The starting design is an 80-residue minibinder that lays two helices against endoribonuclease YbeY from Robiginitomaculaceae. All structures and binding outcomes here are computed predictions, not measurements.

Target sequence: MSLPFDIDIALQSDTWSNHEAVIYKSVSAILEVLESPRLGELSIALSDDAQIRCLNREYRGKDKPTNVLSFPVPPPAPLLGDIVLAYETVESEAKEKNISFDNHLSHLIIHGFLHLQGYDHINEEDASIMEALEIQALTLLNIDNPYLY

Starting design: QRFNAVLYRLFRHISAAKQMLRKFQELKEEGEEEEISEEDIEGAFRFLEDIEKAIRRRPEFSDLLKIVDKIEEELEKVAQ

Here is the predicted structure of the unmutated complex.
Amino acid sequence: MSLPFDIDIALQSDTWSNHEAVIYKSVSAILEVLESPRLGELSIALSDDAQIRCLNREYRGKDKPTNVLSFPVPPPAPLLGDIVLAYETVESEAKEKNISFDNHLSHLIIHGFLHLQGYDHINEEDASIMEALEIQALTLLNIDNPYLY
Amino acid sequence: QRFNAVLYRLFRHISAAKQMLRKFQELKEEGEEEEISEEDIEGAFRFLEDIEKAIRRRPEFSDLLKIVDKIEEELEKVAQ
């Protein structure tokens, strides 16, 4: 692996298997798209609905699972932040969208990484910028634009 | 045996806050305060506030507040 920074992957649920290659390719793709990305340590937790629900409740006040949570750490910390993924929600969303698990995972990794870089989708302009970057990175992975459905 | 995702994140985020503070202190001590933007300082305070809110939702984590309060106290000195 030849990324310019470290990825710490924590396996927090036994349902995950052999997803490291997808994670690395997804991060590599978005780094290629970004002009001047902040570099540092990236933490990715491969988790489940039960654990992400606890995080969502305790950090966001929302007592429900979600597909991904991002916890940015501001500069100048060496840690960029954390991305936490819930296997069951990722799986059910991929089935609902009729796309592969790995392709959906790539999108969520890219989405979460952009949040760690300071991008958001609070308004339409910011959302358009973030979505365009996501689409560009997914194109490098031969993944169709997820926003056309 | 269940993994405590909240406690794990709290420890990681507290550690990150300590590293952040140490970097600000180093820049100030080295006479490079212009490298510390007002936005960075405000972001650091918001980060500490988020950590504190997560701790306060669970009384079993209340001992961690002492650590967070100390980090905040030191950050206030940097922000002067």
């Amino acid at each position: 692996m030849s990324l310019p920074f470290d990825i710490d992957i924590a396996l927090q649920s036994d349902t995950w298997s052999n997803h490291e290659a997808v994670i690395y390719k997804s991060v590599s793709a978005i780094l290629e798209v970004l002009e001047s990305p902040r570099l540092g340590e990236l933490s990715i937790a491969l988790s489940d609905d039960a654990q992400i629900r606890c995080l969502n409740r305790e950090y966001r006040g929302k007592d429900k699972p979600t597909n991904v949570l991002s916890f940015p750490v501001p500069p100048p910390a060496p840690l960029l932040g954390d991305i936490v993924l819930a296997y069951e929600t990722v799986e059910s969303e991929a089935k609902e969208k009729n796309i592969s698990f790995d392709n959906h995972l790539s999108h969520l990794i890219i989405h979460g990484f952009l949040h760690l870089q300071g991008y958001d989708h609070i308004n339409e302009e910011d959302a358009s910028i973030m979505e365009a970057l996501e689409i560009q990175a997914l194109t490098l992975l031969n993944i169709d634009n997820p926003y056309l459905y | 045996q269940r993994f405590n995702a909240v406690l794990y994140r709290l420890f990681r985020h507290i550690s990150a806050a300590k590293q952040m503070l140490r970097k600000f202190q180093e820049l100030k001590e080295e006479g490079e305060e212009e490298e510390i933007s007002e936005e960075d300082i405000e972001g650091a305070f918001r980060f500490l506030e988020d950590i504190e809110k997560a701790i306060r939702r669970r009384p079993e984590f209340s001992d961690l507040l002492k650590i967070v309060d100390k980090i905040e106290e030191e950050l206030e000195k940097v922000a002067q």

On the binder's first helix, Arg9, Arg12 and His13 gather around Asp82 in a target strand. Binder Met20, Lys23 and Phe24, with Phe47 from the second helix, meet the target's proline-rich loop, Val73 to Leu79. Binder Ala5, Val6, Ala54, Arg57 and Arg58 face a helical stretch of the target that includes Leu55, Glu58 and Tyr59. Each candidate makes swaps in the incumbent, the best binder so far, and is compared with it.

## Candidate 1: Arg57Lys

The predicted outcome for Arg57Lys, against the incumbent, is a wash. The arginine, on the second helix, rests against target Glu58 and hydrogen-bonds to its backbone, whereas lysine only grazes it. Those contacts seem to count for little, and the starting design stays.

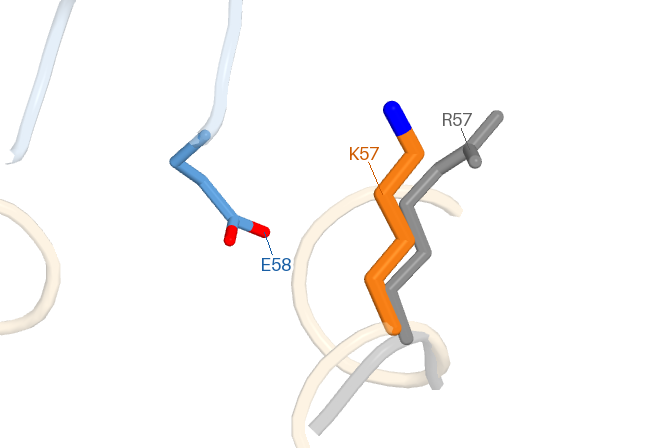
Arg57Lys beside target Glu58 (blue), with the old binder laid onto the new pose, the old side chain gray and the new one orange. Each close-up shows one of several predicted models, with close polar atoms joined by dashes; only those that persist from model to model count as bonds in the text.

## Candidate 2: Lys23Ile

Taken on its own, Lys23Ile is predicted to favor binding. Both side chains lie against target Pro76, but a branched hydrocarbon probably suits the nonpolar ring better than a flexible, charged chain does. The swap is carried forward.

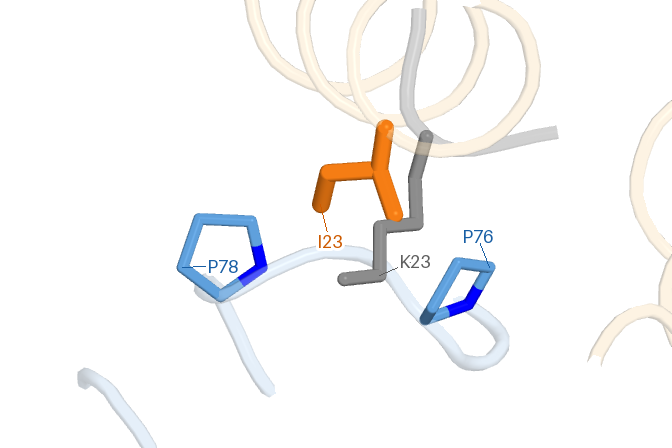
Lys23Ile with target Pro76 and Pro78.

## Candidate 3: Asp40His and Arg58His

The thing to know about Asp40His with Arg58His is that the pair strengthens the modelled interaction. Binder Asp40 only brushes target Pro75, while histidine settles against Pro75 and Pro76. In a binder loop, His58 hydrogen-bonds to target Glu58 and removes a positive charge from beside target Arg57. Better loop coverage or less repulsion could be responsible, and both swaps are kept.

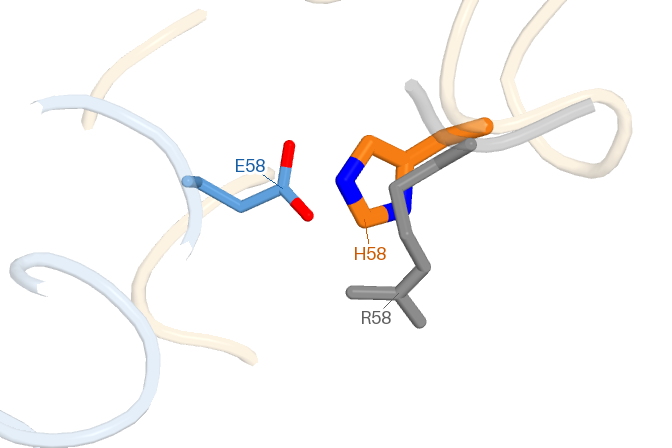
Arg58His with target Glu58.

## Candidate 4: Phe47Ile

The computed outcome for Phe47Ile, relative to the incumbent, is a large loss. Phenylalanine spans target Val73 and Pro74, whereas isoleucine holds only Pro74, and binder Met20 loses its own contact with that proline. Hydrophobicity without the ring's reach seems insufficient, so Phe47 stays.

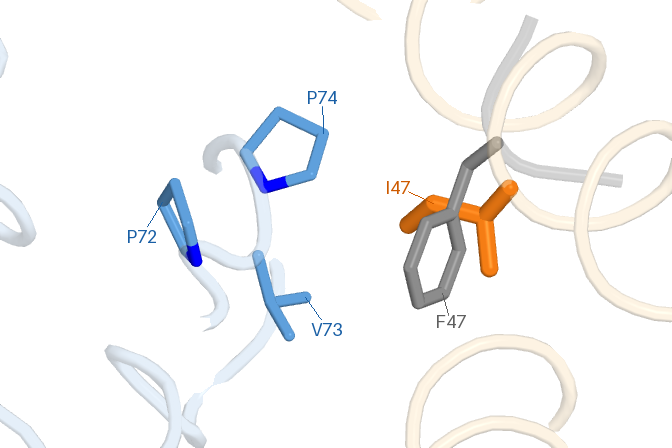
Phe47Ile with target Pro72, Val73 and Pro74.

## Candidate 5: Phe3Tyr, Arg12Lys, Ile23Leu and Phe47Leu

Taken together, Phe3Tyr, Arg12Lys, Ile23Leu and Phe47Leu are predicted to disfavor binding strongly. Binder position 3 lets go of target Gln12 and Gln51. Lys12 trades arginine's bonds to target Ser43 and Asp82 for salt bridges to Asp8 and Glu41. Binder Leu23 still meets target Pro76, but Leu47 loses target Pro74 and only skims Val73. Losing the ring at 47 is a plausible cause, though no swap is isolated. None is kept.

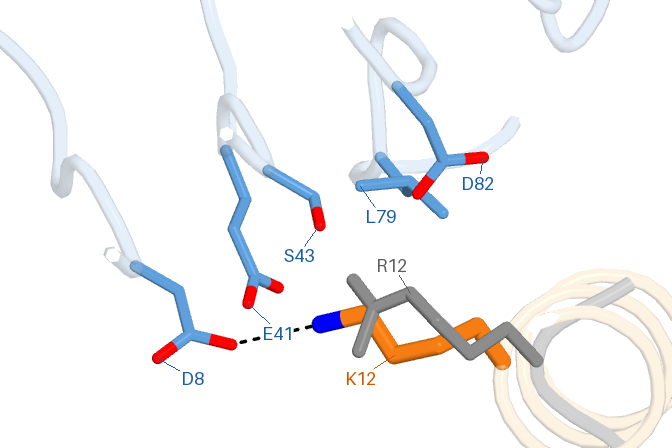
Arg12Lys with target Asp8, Glu41, Ser43 and Asp82.

## Candidate 6: Phe47Ser

Phe47Ser greatly weakens the predicted interaction. The binder can no longer be placed reliably, so its new contacts are unknown. A small polar side chain presumably cannot cover target Val73 and Pro74 as the ring does. The incumbent stands.

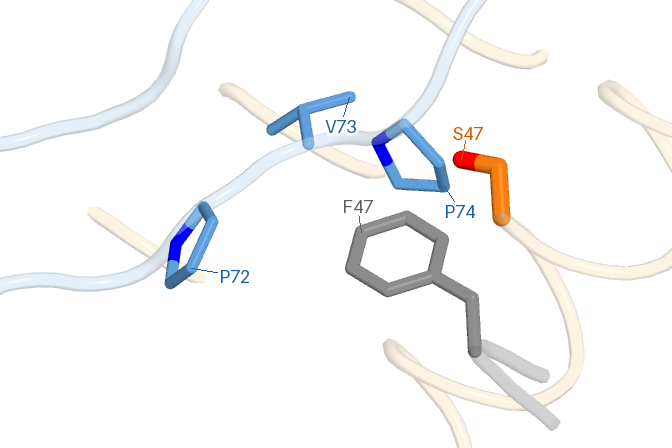
Phe47Ser with target Pro72, Val73 and Pro74.

## Candidate 7: Tyr8Ala, Ala16Arg, Ile23Phe and Phe47Val

The predicted outcome for Tyr8Ala, Ala16Arg, Ile23Phe and Phe47Val is a large loss, with no dependable pose. In the incumbent, Tyr8 lightly touches target Ala10 and Gln12, Ala16 skirts the proline-rich loop, and Ile23 and Phe47 rest on it. Disturbing that loop's partners may explain the result, but blame cannot be assigned. The set is dropped.

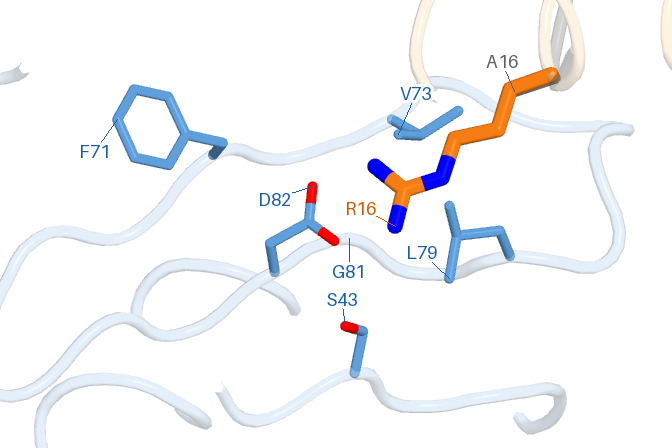
Ala16Arg, laid onto the earlier design's pose, with target Phe71, Val73, Leu79 and Asp82.

## Candidate 8: Ile23Lys

On its own, Ile23Lys is predicted to disfavor binding sharply. Isoleucine sits against target Pro76, while the restored lysine now finds no stable partner. This reversal supports a preference for a nonpolar side chain here, and Ile23 remains.

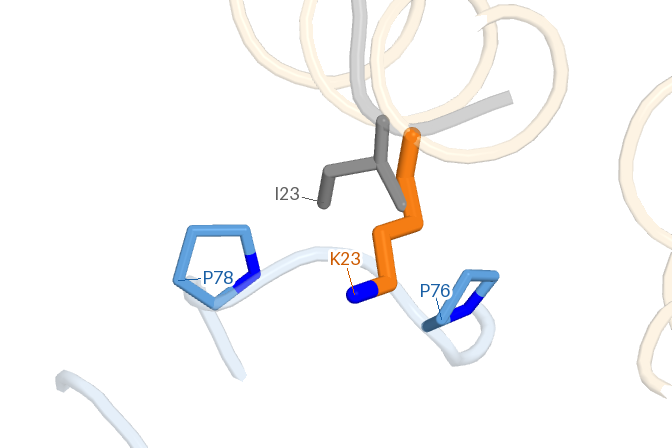
Ile23Lys with target Pro76 and Pro78.

## Candidate 9: Arg9Gly and Ile23Met

The thing to know about Arg9Gly with Ile23Met is that the pair greatly weakens the modelled interaction, leaving the pose uncertain. Glycine removes a side chain that touches target Phe71 and salt-bridges to Asp82, and it may also loosen the helix. Methionine changes the partner of target Pro76, so the causes cannot be separated. Neither swap is kept.

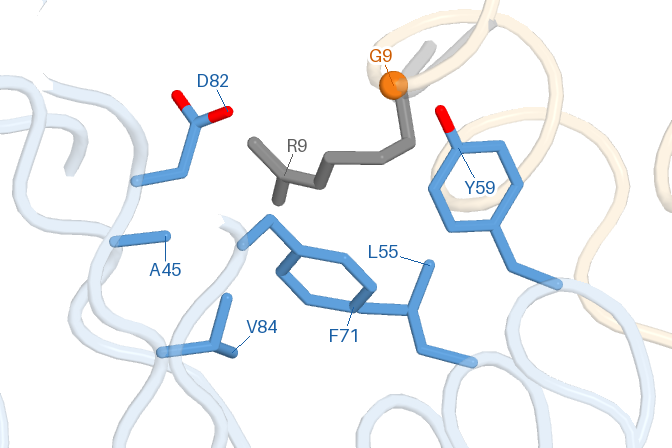
Arg9Gly with target Leu55, Tyr59, Phe71 and Asp82.

## Candidate 10: Phe47Val

With the incumbent as the comparison, the computed outcome for Phe47Val is a large loss. Like isoleucine, valine keeps target Pro74 but gives up Val73. Binder His13 picks up target Val73, apparently without compensating, and Phe47 is retained.

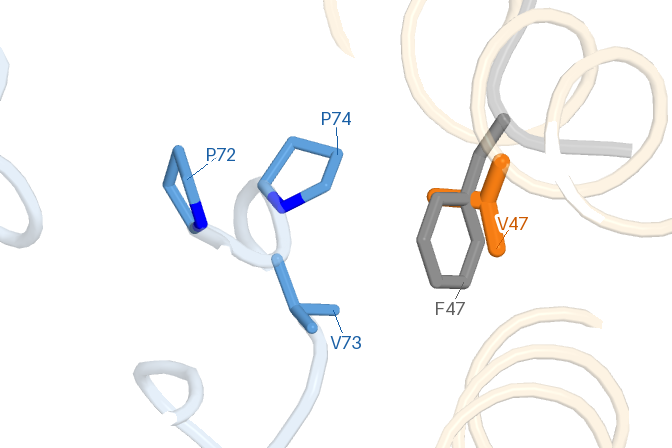
Phe47Val with target Pro72, Val73 and Pro74.

## Candidate 11: Arg12Glu

Taken alone, Arg12Glu is expected to disfavor binding heavily. Arginine hydrogen-bonds to target Ser43 and salt-bridges to Asp82. Glutamate instead touches target Leu79 and brings a negative charge near Asp82, probably turning attraction into repulsion. Arg12 stays.

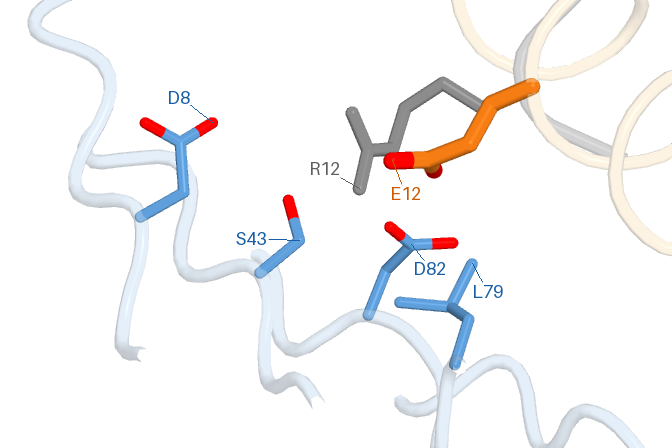
Arg12Glu with target Asp8, Ser43, Leu79 and Asp82.

## Candidate 12: Ala54Val

Ala54Val strengthens the predicted interaction. This second-helix position lies against target Tyr59 before and after, so valine probably helps by offering the aromatic ring more nonpolar surface. The swap joins the incumbent.

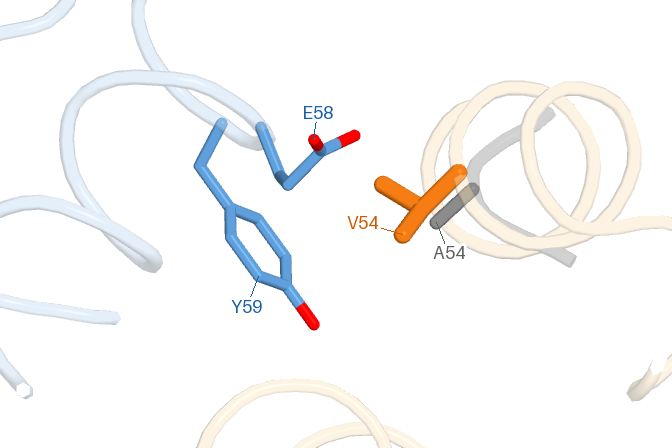
Ala54Val with target Glu58 and Tyr59.

## Candidate 13: Arg9Ile

The predicted outcome for Arg9Ile, against the incumbent, is a gain. Isoleucine gives up the salt bridge to target Asp82 but still touches Tyr59, Phe71 and Asp82, and adds Leu55. Binder Ala5 and Val6 also reach target Gln51 and Cys54, respectively. This largely hydrophobic patch seems to value fit above charge, and Ile9 is kept.

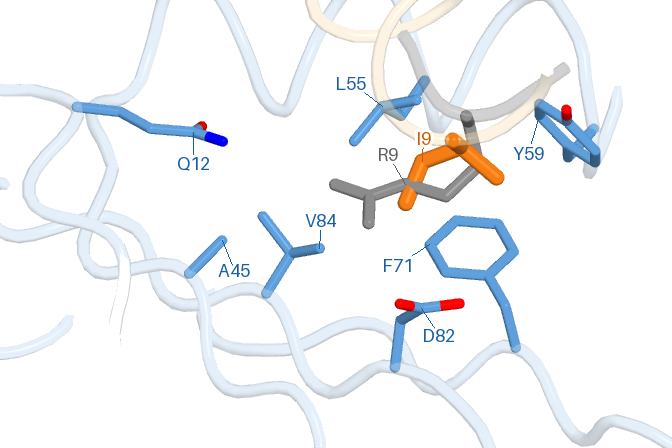
Arg9Ile with target Leu55, Tyr59, Phe71 and Asp82.

## Candidate 14: Phe3His, Ala5Met, Met20Ile and His58Ile

As a group, Phe3His, Ala5Met, Met20Ile and His58Ile are predicted to favor binding. Binder position 3 leaves target Gln12 and Gln51 and only grazes target Arg57 and Glu58. Met5 keeps alanine's contacts with target Gln51 and Leu55 and extends to Gln12 and Val84. Binder Ile20 retains target Pro74, Pro76 and Ala77, while Ile58 stays against target Glu58 without the hydrogen bond. The reach of Met5 is a plausible but unisolated cause. All four carry forward.

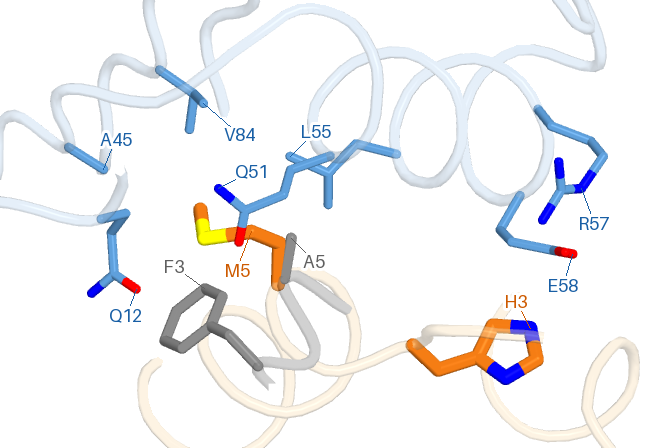
Ala5Met and Phe3His with target Gln12, Gln51, Leu55, Arg57, Glu58 and Val84.

## Candidate 15: Arg57Lys

The thing to know about Arg57Lys in this incumbent is that it leaves the modelled interaction about the same. Lysine keeps the contact and backbone hydrogen bond with target Glu58, but loses the salt bridge and the bond to target Arg57's backbone. These appear dispensable, and the incumbent is unchanged.

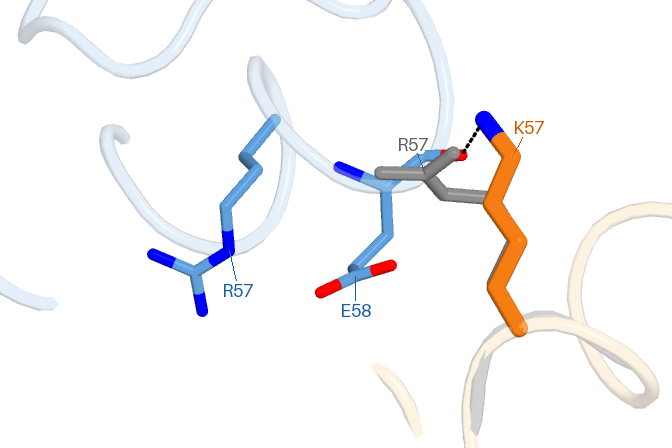
Binder Arg57Lys with target Arg57 and Glu58.

## Candidate 16: Leu10Met, Ala16Lys, Ile20Met and Val54Thr

The computed outcome for Leu10Met, Ala16Lys, Ile20Met and Val54Thr is a large loss. Binder positions 10, 20 and 54 keep their partners, while position 16 shifts from target Val73 to Leu79. Binder His13 also loses target Val73, and binder Arg57 loses its salt bridge and packing with target Glu58. A charge beside the nonpolar loop or a hydroxyl against target Tyr59 could be at fault, but neither is tested alone. The set is discarded.

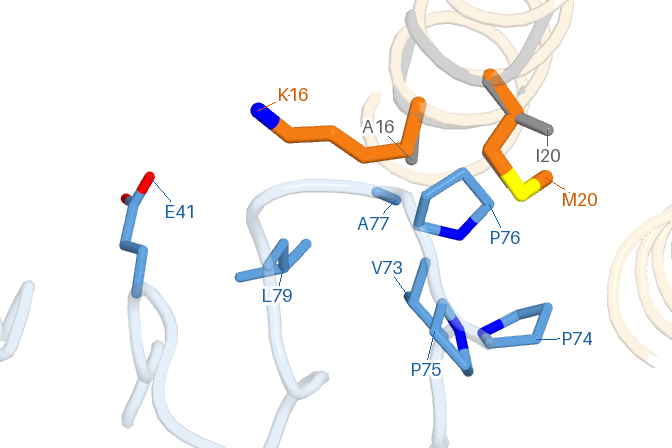
Ile20Met and Ala16Lys with target Val73, Pro74, Pro76, Ala77 and Leu79.

## Candidate 17: Gln19Asp

Taken on its own, Gln19Asp appears binding-neutral in the prediction. Either side chain meets target Pro78 from the first helix. Binder His13 loses target Val73 and binder His40 loses target Pro76, at no evident cost. Gln19 stays.

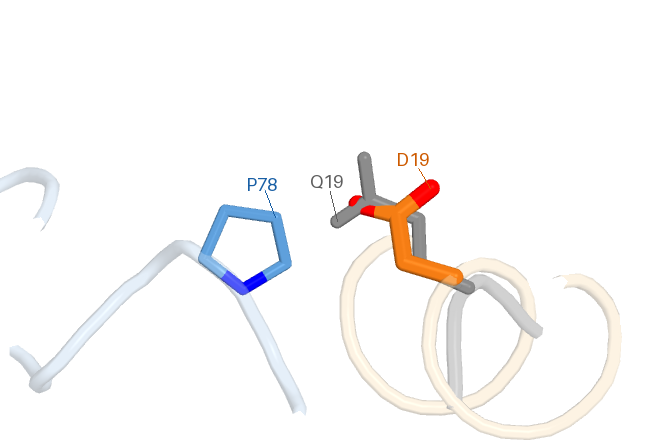
Gln19Asp with target Pro78.

## The final design and what the target favors

The best design is candidate 14, predicted to bind far better than the start. It carries Phe3His, Ala5Met, Arg9Ile, Met20Ile, Lys23Ile, Asp40His, Ala54Val and Arg58Ile.

Final design: QRHNMVLYILFRHISAAKQILRIFQELKEEGEEEEISEEHIEGAFRFLEDIEKVIRRIPEFSDLLKIVDKIEEELEKVAQ

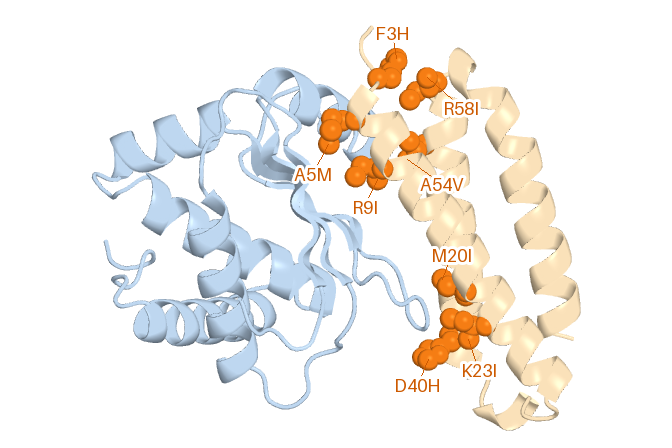
The whole final complex, with the target pale blue, the binder pale orange and side chains that differ from the start as orange spheres.

The predictions favor nonpolar cover on two target patches. On the proline-rich loop, binder Phe47 and Ile23 have the clearest support, with Ile20, Phe24 and His40 alongside. Around target Leu55, Tyr59 and Phe71, they favor branched hydrophobic side chains, namely binder Ile9 and Val54. Binder His3, Met5, Ile20, His40 and Ile58 arrive only in groups, so their individual value is uncertain.

Between the patches, the predictions favor binder Arg12 paired with target Asp8 and Asp82, with binder His13 also bonding to Asp82. Binder position 57 tolerates lysine, and position 19 aspartate. They argue against smaller, nonaromatic residues at 47, lysine at 23 and a negative charge at 12. Glycine at 9 and long, positively charged residues at 16 also merit caution, though that evidence comes only from combined swaps.